The target is a DUF3081 domain-containing protein from Neptuniibacter, possibly just one domain of it: MYSEKELKVDLVKTLSVFNTVLDHGEKLSDGHYLYSGIQAKHDQDGYTLTLLDSQVTLNLFFHNKYQAQFERRSHFDEFLHKIERIYHKHH

The starting binder is a nanobody: EVQLVESGGGLVQAGGSLRLSCAASGSISNVLNIGWYRQAPGKQRVVVASIYFGGLIIYSNSVKGRFTISRDNAKNTVYLQMNSLKPEDTAVYYCWLGDVNRNDYWGQGTQVTVSS

Folding the sequences together gives this model.
């Protein structure tokens, strides 16, 4: 599990993409939203917003802290690239 | 530095309503999130309601349907309308703001006491 000390995440862009996935995405049976290869969810109390794909989980905590879980840095870089594509498609 | 001042707390009977206000010393239109926490005696501070960048609003399940968060960017103020209050809503309520540079700002808190 990696934290903000080790990762550089653009939170404004990432939150914008979270909103895009909820707005344009398909709601799955587990309550997740799916858009352009990125899933989004939040916990019942809003402490944690989650963006994920098959290889990466990015948790955004209340107080603007974040952690990511992935096996390889290249998976995380690909994940961020998906975030970037969604952001630019809608901006 | 942003300063946050809560108001509107008090003593109310169960089933009643209160409206909390949080006045900010600076603009709240470009924050990462802003909202309300509460801390009951002997418990950890927990989120009640928040407005995230881009307008997403999330409520804790314990207040969903009873509380409404809103903001007035021209007045740099965020509100919490609390209806159908229950004794378990008794807590100190804190306004909280996270700015785009990830600085955290807290108000001093306002006491809400709900009697049965």

The site spans the target's helical Leu11, Val12, Leu15, Phe18 and Asn19, its strand residues His42, Leu49 and Phe62, and loops around Asp45 and His63. Numbering runs sequentially along each chain, without an antibody scheme. All structures and outcomes are computed, and none is confirmed by experiment. Each candidate is built from and compared with the working design, the best so far.

Q: Binder Tyr59 grazes target Gln44, while Trp96 in CDR3 rests against target Phe62 and hydrogen-bonds to His63. What do Tyr59Asp and Trp96Pro do?

A: The candidate ranks lower, has no reliable pose and is dropped. Proline lacks tryptophan's broad ring and hydrogen-bond donor, which may matter.

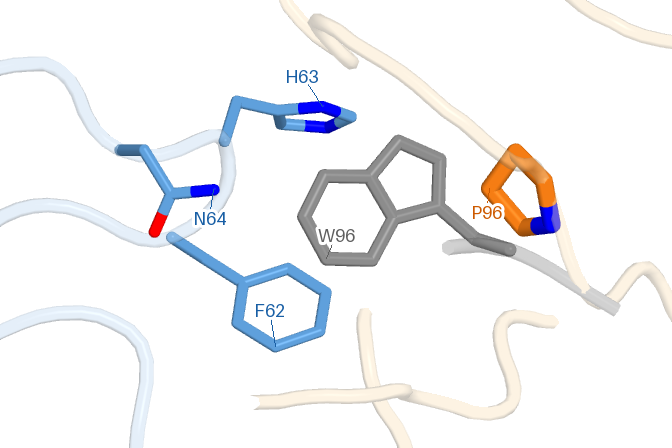
Trp96Pro beside target Phe62, His63 and Asn64, with the old side chain gray, the new one orange and target residues blue. Dashes in these pictures mark polar contacts in a single prediction; some don't hold up in repeat predictions, and the text doesn't count them.

Q: Binder Asn33 in CDR1 contacts target Phe62, while Gly55 and Tyr59 only brush target Asn19 and Gln44, respectively. How do Asn33His, Gly55Val and Tyr59Trp fare?

A: The predicted effect is negative, so the starting design stays. The pose is uncertain, though crowding by larger side chains is plausible.

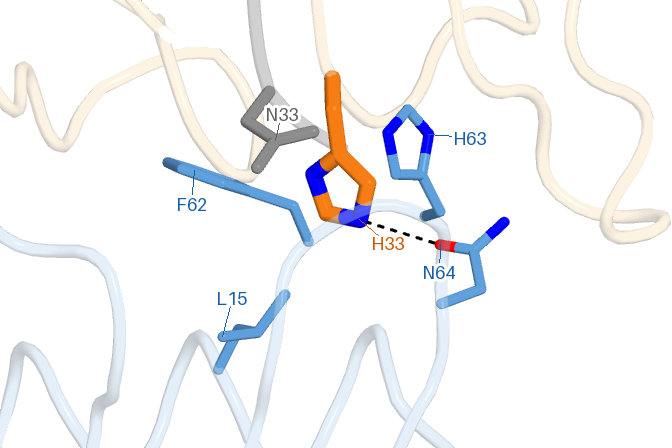
Asn33His near target Leu15, Phe62, His63 and Asn64.

Q: In CDR2, Phe53 touches target Val12 and Asn19, Gly54 skims Asn19, and Leu56 meets target Phe18 and Leu22. What follows from Phe53His, Gly54Leu and Leu56Phe?

A: This candidate ranks lower and is discarded, with no dependable placement. Histidine may suit the nonpolar contact less well, or losing glycine may strain the loop.

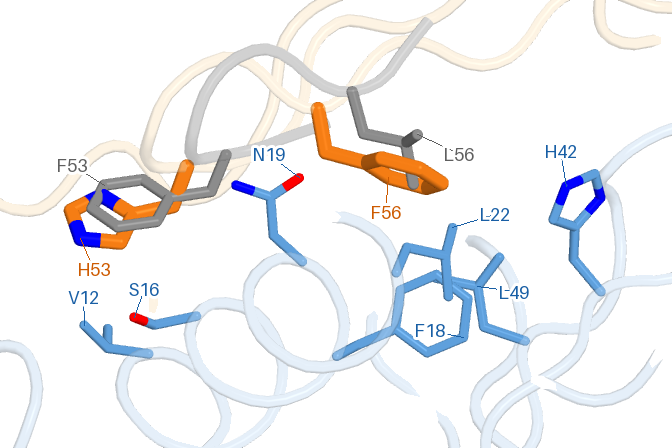
Leu56Phe and Phe53His near target Val12, Phe18, Asn19 and Leu22.

Q: Binder Gly98 and Asp99 in CDR3 hardly reach target Asn64. What about Gly98Ser and Asp99Leu?

A: The modelled interface improves, and both are kept. Ser98 remains peripheral, but binder Leu99, Asn101 and Arg102 gain backbone hydrogen bonds to target Asn64, while Trp96 loses its bond to target His63. The gain may come from a better-seated loop.

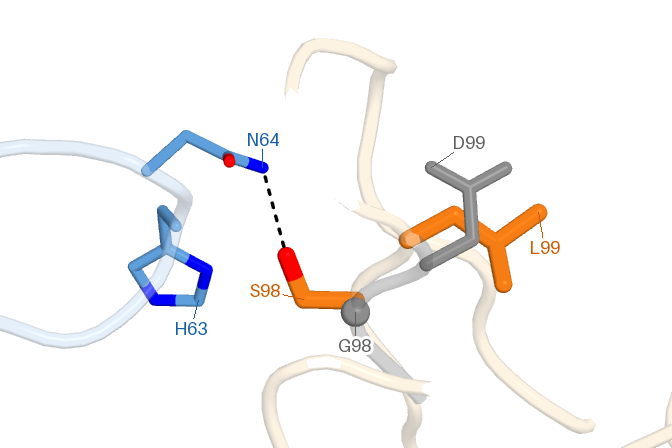
Gly98Ser and Asp99Leu beside target His63 and Asn64.

Q: Binder Asn33 touches target Phe62, and Ile58 in CDR2 lies against target His42, Asp45 and Gly46. How do Asn33Glu and Ile58Tyr compare?

A: The candidate ranks far lower and is set aside. No trustworthy pose emerges to explain why.

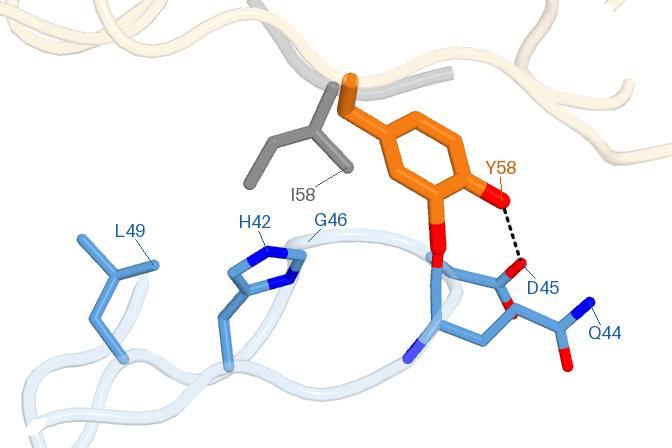
Ile58Tyr near target His42, Asp45 and Gly46.

Q: Binder Ile58 has those same neighbours, and Val100 in CDR3 grazes target Val12 and Asn64. What happens with Ile58Tyr and Val100Gln?

A: Predicted affinity rises, and this becomes the working design. Tyr58 leaves target His42 and reaches Tyr47 and Phe62. Gln100 hydrogen-bonds to target Asp10 and the backbone of Leu11 and Val12, probably because its amide can satisfy polar groups at the helix's start, as valine cannot. Evidently Tyr58 is acceptable in this combination.

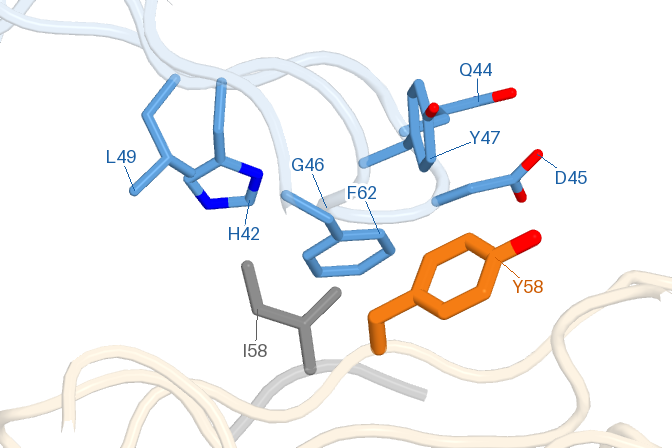
Ile58Tyr near target Asp45, Gly46, Tyr47 and Phe62.

Q: Binder Tyr52 in CDR2 contacts target Leu49 and Phe62 and bonds to Tyr47's backbone. Binder Ile57 skims target Asp45, and Leu99 bonds to target Asn64. What do Tyr52Thr, Ile57Ser and Leu99Tyr bring?

A: The predicted effect is strongly negative, and none is kept. The pose is unreliable, but threonine may be too short and polar for this hydrophobic patch.

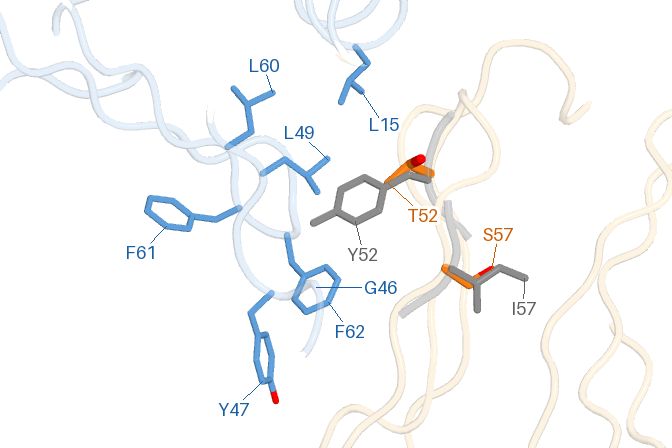
Tyr52Thr and Ile57Ser near target Tyr47, Leu49 and Phe62.

Q: Binder Asn33 and Ser50 both touch target Phe62, and Leu56 now meets target His42 and Leu49. How do Asn33Glu, Ser50Ala and Leu56Tyr perform?

A: The candidate ranks higher, and all three carry forward. Glu33 adds a hydrogen bond to the backbone of target His63, and Ala50 offers Phe62 a nonpolar neighbour. Tyr56 extends to target Phe18 and Leu22 and hydrogen-bonds to His42, so its ring and hydroxyl may both help. Glu33 and Tyr58 coexist here, suggesting that their earlier setback depends on the surrounding residues.

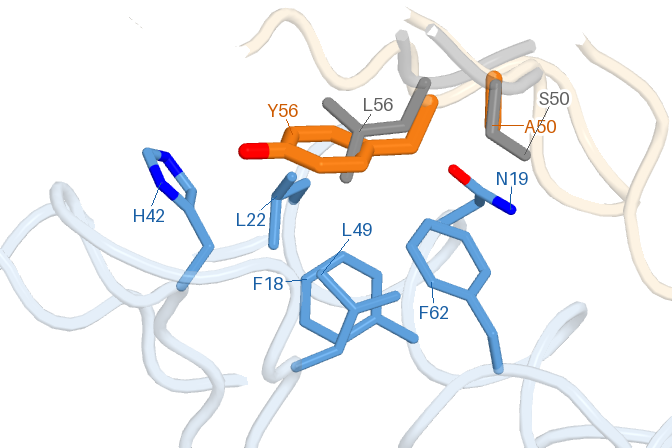
Leu56Tyr and Ser50Ala near target Phe18, His42, Leu49 and Phe62.

Q: Binder Glu33 contacts target Phe62 and bonds to His63, while Leu99 and Arg102 make backbone hydrogen bonds with target Asn64. What comes of Glu33Pro, Leu99Phe and Arg102Gln?

A: Predicted affinity falls sharply, and the working design stands. No credible complex emerges, though proline would remove the carboxylate and could distort CDR1.

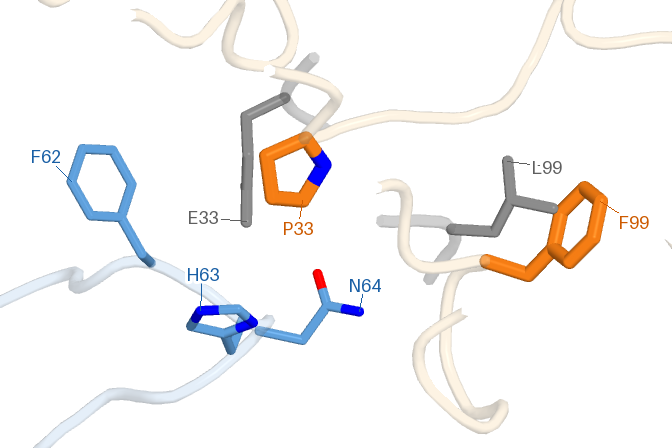
Glu33Pro and Leu99Phe beside target Phe62, His63 and Asn64.

Q: Binder Tyr56 spans target Phe18, Leu22, His42 and Leu49, and Gln100 bonds to target Asp10, Leu11 and Val12. What if Tyr56Leu and Gln100Val restore the original residues?

A: The modelled interface deteriorates, so both replacements are dropped. Leu56 retains only target Leu49, and Val100 loses glutamine's hydrogen bonds. This supports the longer, polar-tipped pair without separating their contributions.

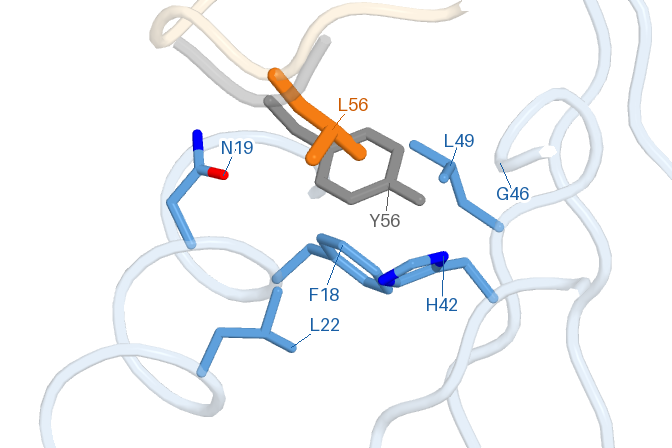
Tyr56Leu near target Phe18, Leu22, His42 and Leu49.

Q: Binder Leu32 in CDR1 sits against target Leu11 and Val12. Binder Phe53 meets target Val12, Leu15 and Asn19, and Gly54 brushes Asn19. How do Leu32Asp, Phe53Leu and Gly54Phe turn out?

A: The candidate ranks much lower and is rejected. Its placement is uncertain, but burying a charge against the nonpolar helix face would probably be costly.

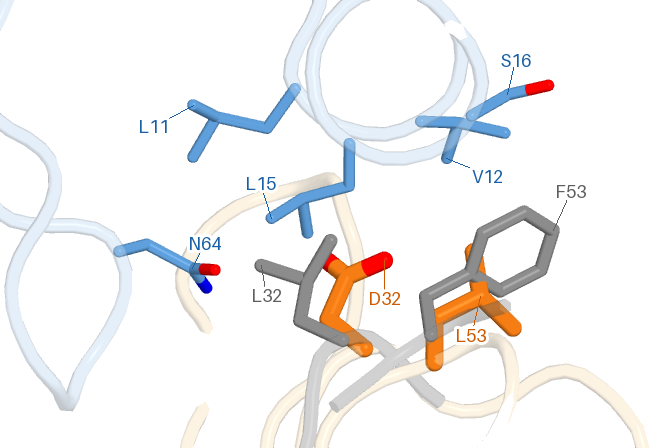
Phe53Leu and Leu32Asp near target Leu11, Val12 and Leu15.

Q: With binder Leu32 against target Leu11 and Val12, and Arg102 bonded to target Asn64, what do Leu32His and Arg102Ser do?

A: The predicted effect is strongly negative, and neither stays. His32 gains a hydrogen bond to target Asn64 but loses Val12, and Ser102 scarcely reaches Asn64. Binder Gln100 also loses its hold on target Leu11, so the new bond may come at the expense of the fit against the helix.

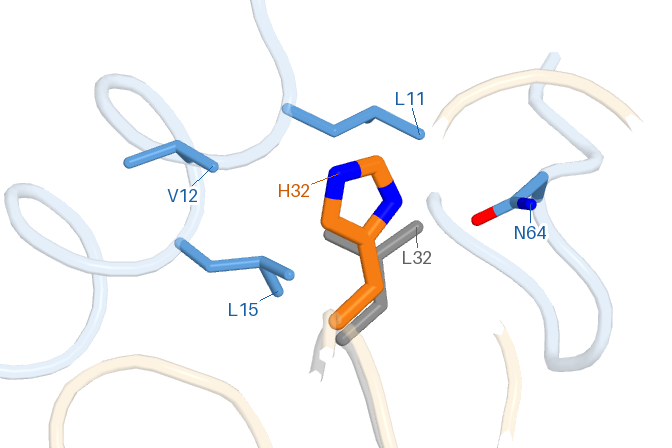
Leu32His near target Leu11, Val12, Leu15 and Asn64.

Q: Binder Leu32, Ala50 and Arg102 contact the target's helix, Phe62 and Asn64, respectively. How do Leu32Met, Ala50Ser and Arg102Gln fare?

A: Predicted affinity falls steeply, leaving the working design unchanged. Without a reliable pose, these fairly mild replacements offer no clear explanation.

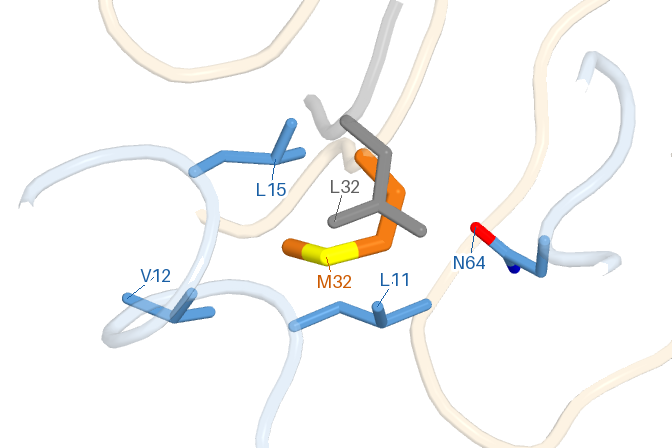
Leu32Met near target Leu11, Val12, Leu15 and Asn64.

Q: Binder Tyr52 contacts target Leu15, Leu49 and Phe62 and bonds to Tyr47's backbone. Binder Ser98 grazes target His63 and Asn64, and Asn101 has a backbone bond with Asn64. What follows from Tyr52Leu, Ser98Thr and Asn101Tyr?

A: The modelled interface improves greatly, and all three are adopted. Leu52 keeps target Leu15 and Phe62 but gives up Leu49 and the hydrogen bond. Thr98 settles against target His63, and Tyr101 reaches target Lys8 while keeping the Asn64 bond. Binder Gly54 and Tyr56 gain hydrogen bonds to target Asn19 and Gly46, respectively. Leucine may let CDR2 sit closer while supplying nonpolar bulk that threonine lacks, though the credit cannot be divided.

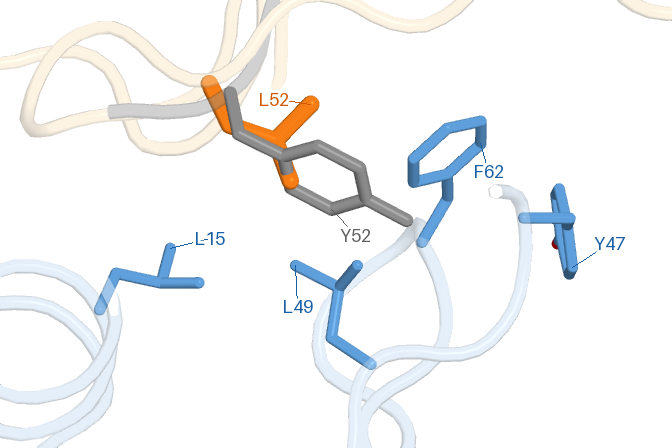
Tyr52Leu near target Leu15, Tyr47, Leu49 and Phe62.

Q: Binder Gly55 skims target Asn19, and Tyr58 lies against target Gly46, Tyr47 and Phe62. What about Gly55Val and Tyr58Val?

A: The candidate ranks far lower and is not kept. Val58 has the same neighbours and Val55 presses against target Asn19, but binder Gly54 and Tyr56 lose their new hydrogen bonds. Valine may disturb a turn that suits glycine, or fill less space than Tyr58.

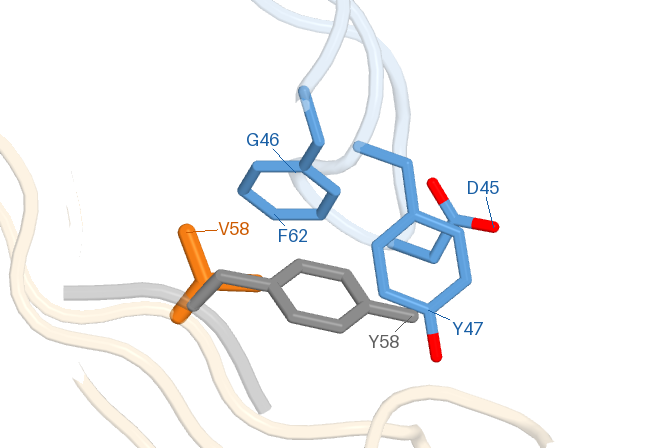
Tyr58Val near target Gly46, Tyr47 and Phe62.

Q: Binder Ala50 touches target Phe62, Tyr58 covers target Gly46, Tyr47 and Phe62, and Thr98 meets target His63. What do Ala50Leu, Tyr58Leu and Thr98Asp give?

A: Predicted affinity falls markedly, and the candidate is discarded. The pose is too uncertain to interpret, though leucine may overfill alanine's space.

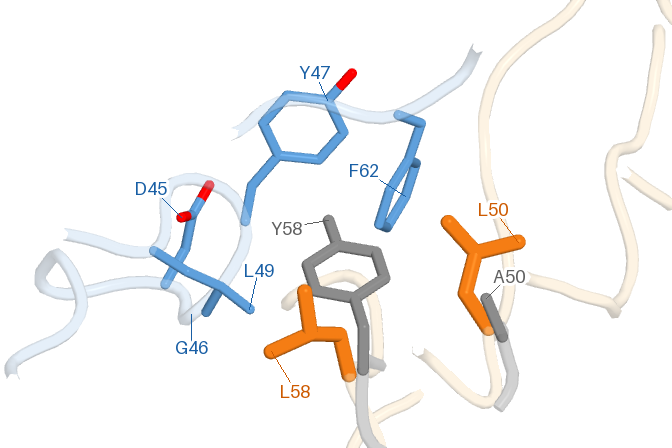
Tyr58Leu and Ala50Leu near target Gly46, Tyr47 and Phe62.

The best design overall ranks far higher than the start and has a confidently predicted interface. It carries Asn33Glu, Ser50Ala, Tyr52Leu, Leu56Tyr, Ile58Tyr, Gly98Thr, Asp99Leu, Val100Gln and Asn101Tyr.

Its sequence is: EVQLVESGGGLVQAGGSLRLSCAASGSISNVLEIGWYRQAPGKQRVVVAAILFGGYIYYSNSVKGRFTISRDNAKNTVYLQMNSLKPEDTAVYYCWLTLQYRNDYWGQGTQVTVSS

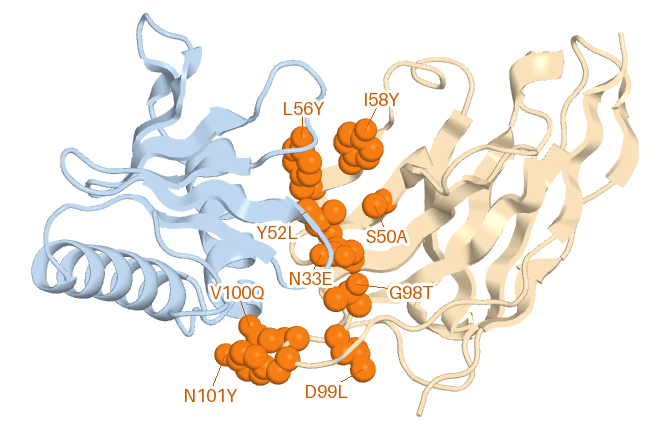
The whole final complex, with the target pale blue, the binder pale orange and side chains that differ from the start as orange spheres.

The predictions favor nonpolar cover for target Leu11, Val12, Leu15 and Phe62, supplied by binder Leu32, Leu52, Phe53 and Trp96, with a small residue at binder position 50. Tyrosines at binder positions 56 and 58 suit the surface around target Phe18, Gly46, Tyr47 and Leu49. They also favor well-placed polar partners: binder Gln100 for the start of the target's helix, Glu33 and Asp104 for target His63, and CDR3 backbone bonds for target Asn64. Alongside these, binder Thr98 leans on target His63 and Tyr101 on target Lys8.

The patterns to avoid are polar or charged residues at binder position 32, prolines at 33 or 96, bulk at 50, and replacing Gly54, Gly55 or Arg102. Because every candidate combines several replacements, these preferences remain inferences about single positions.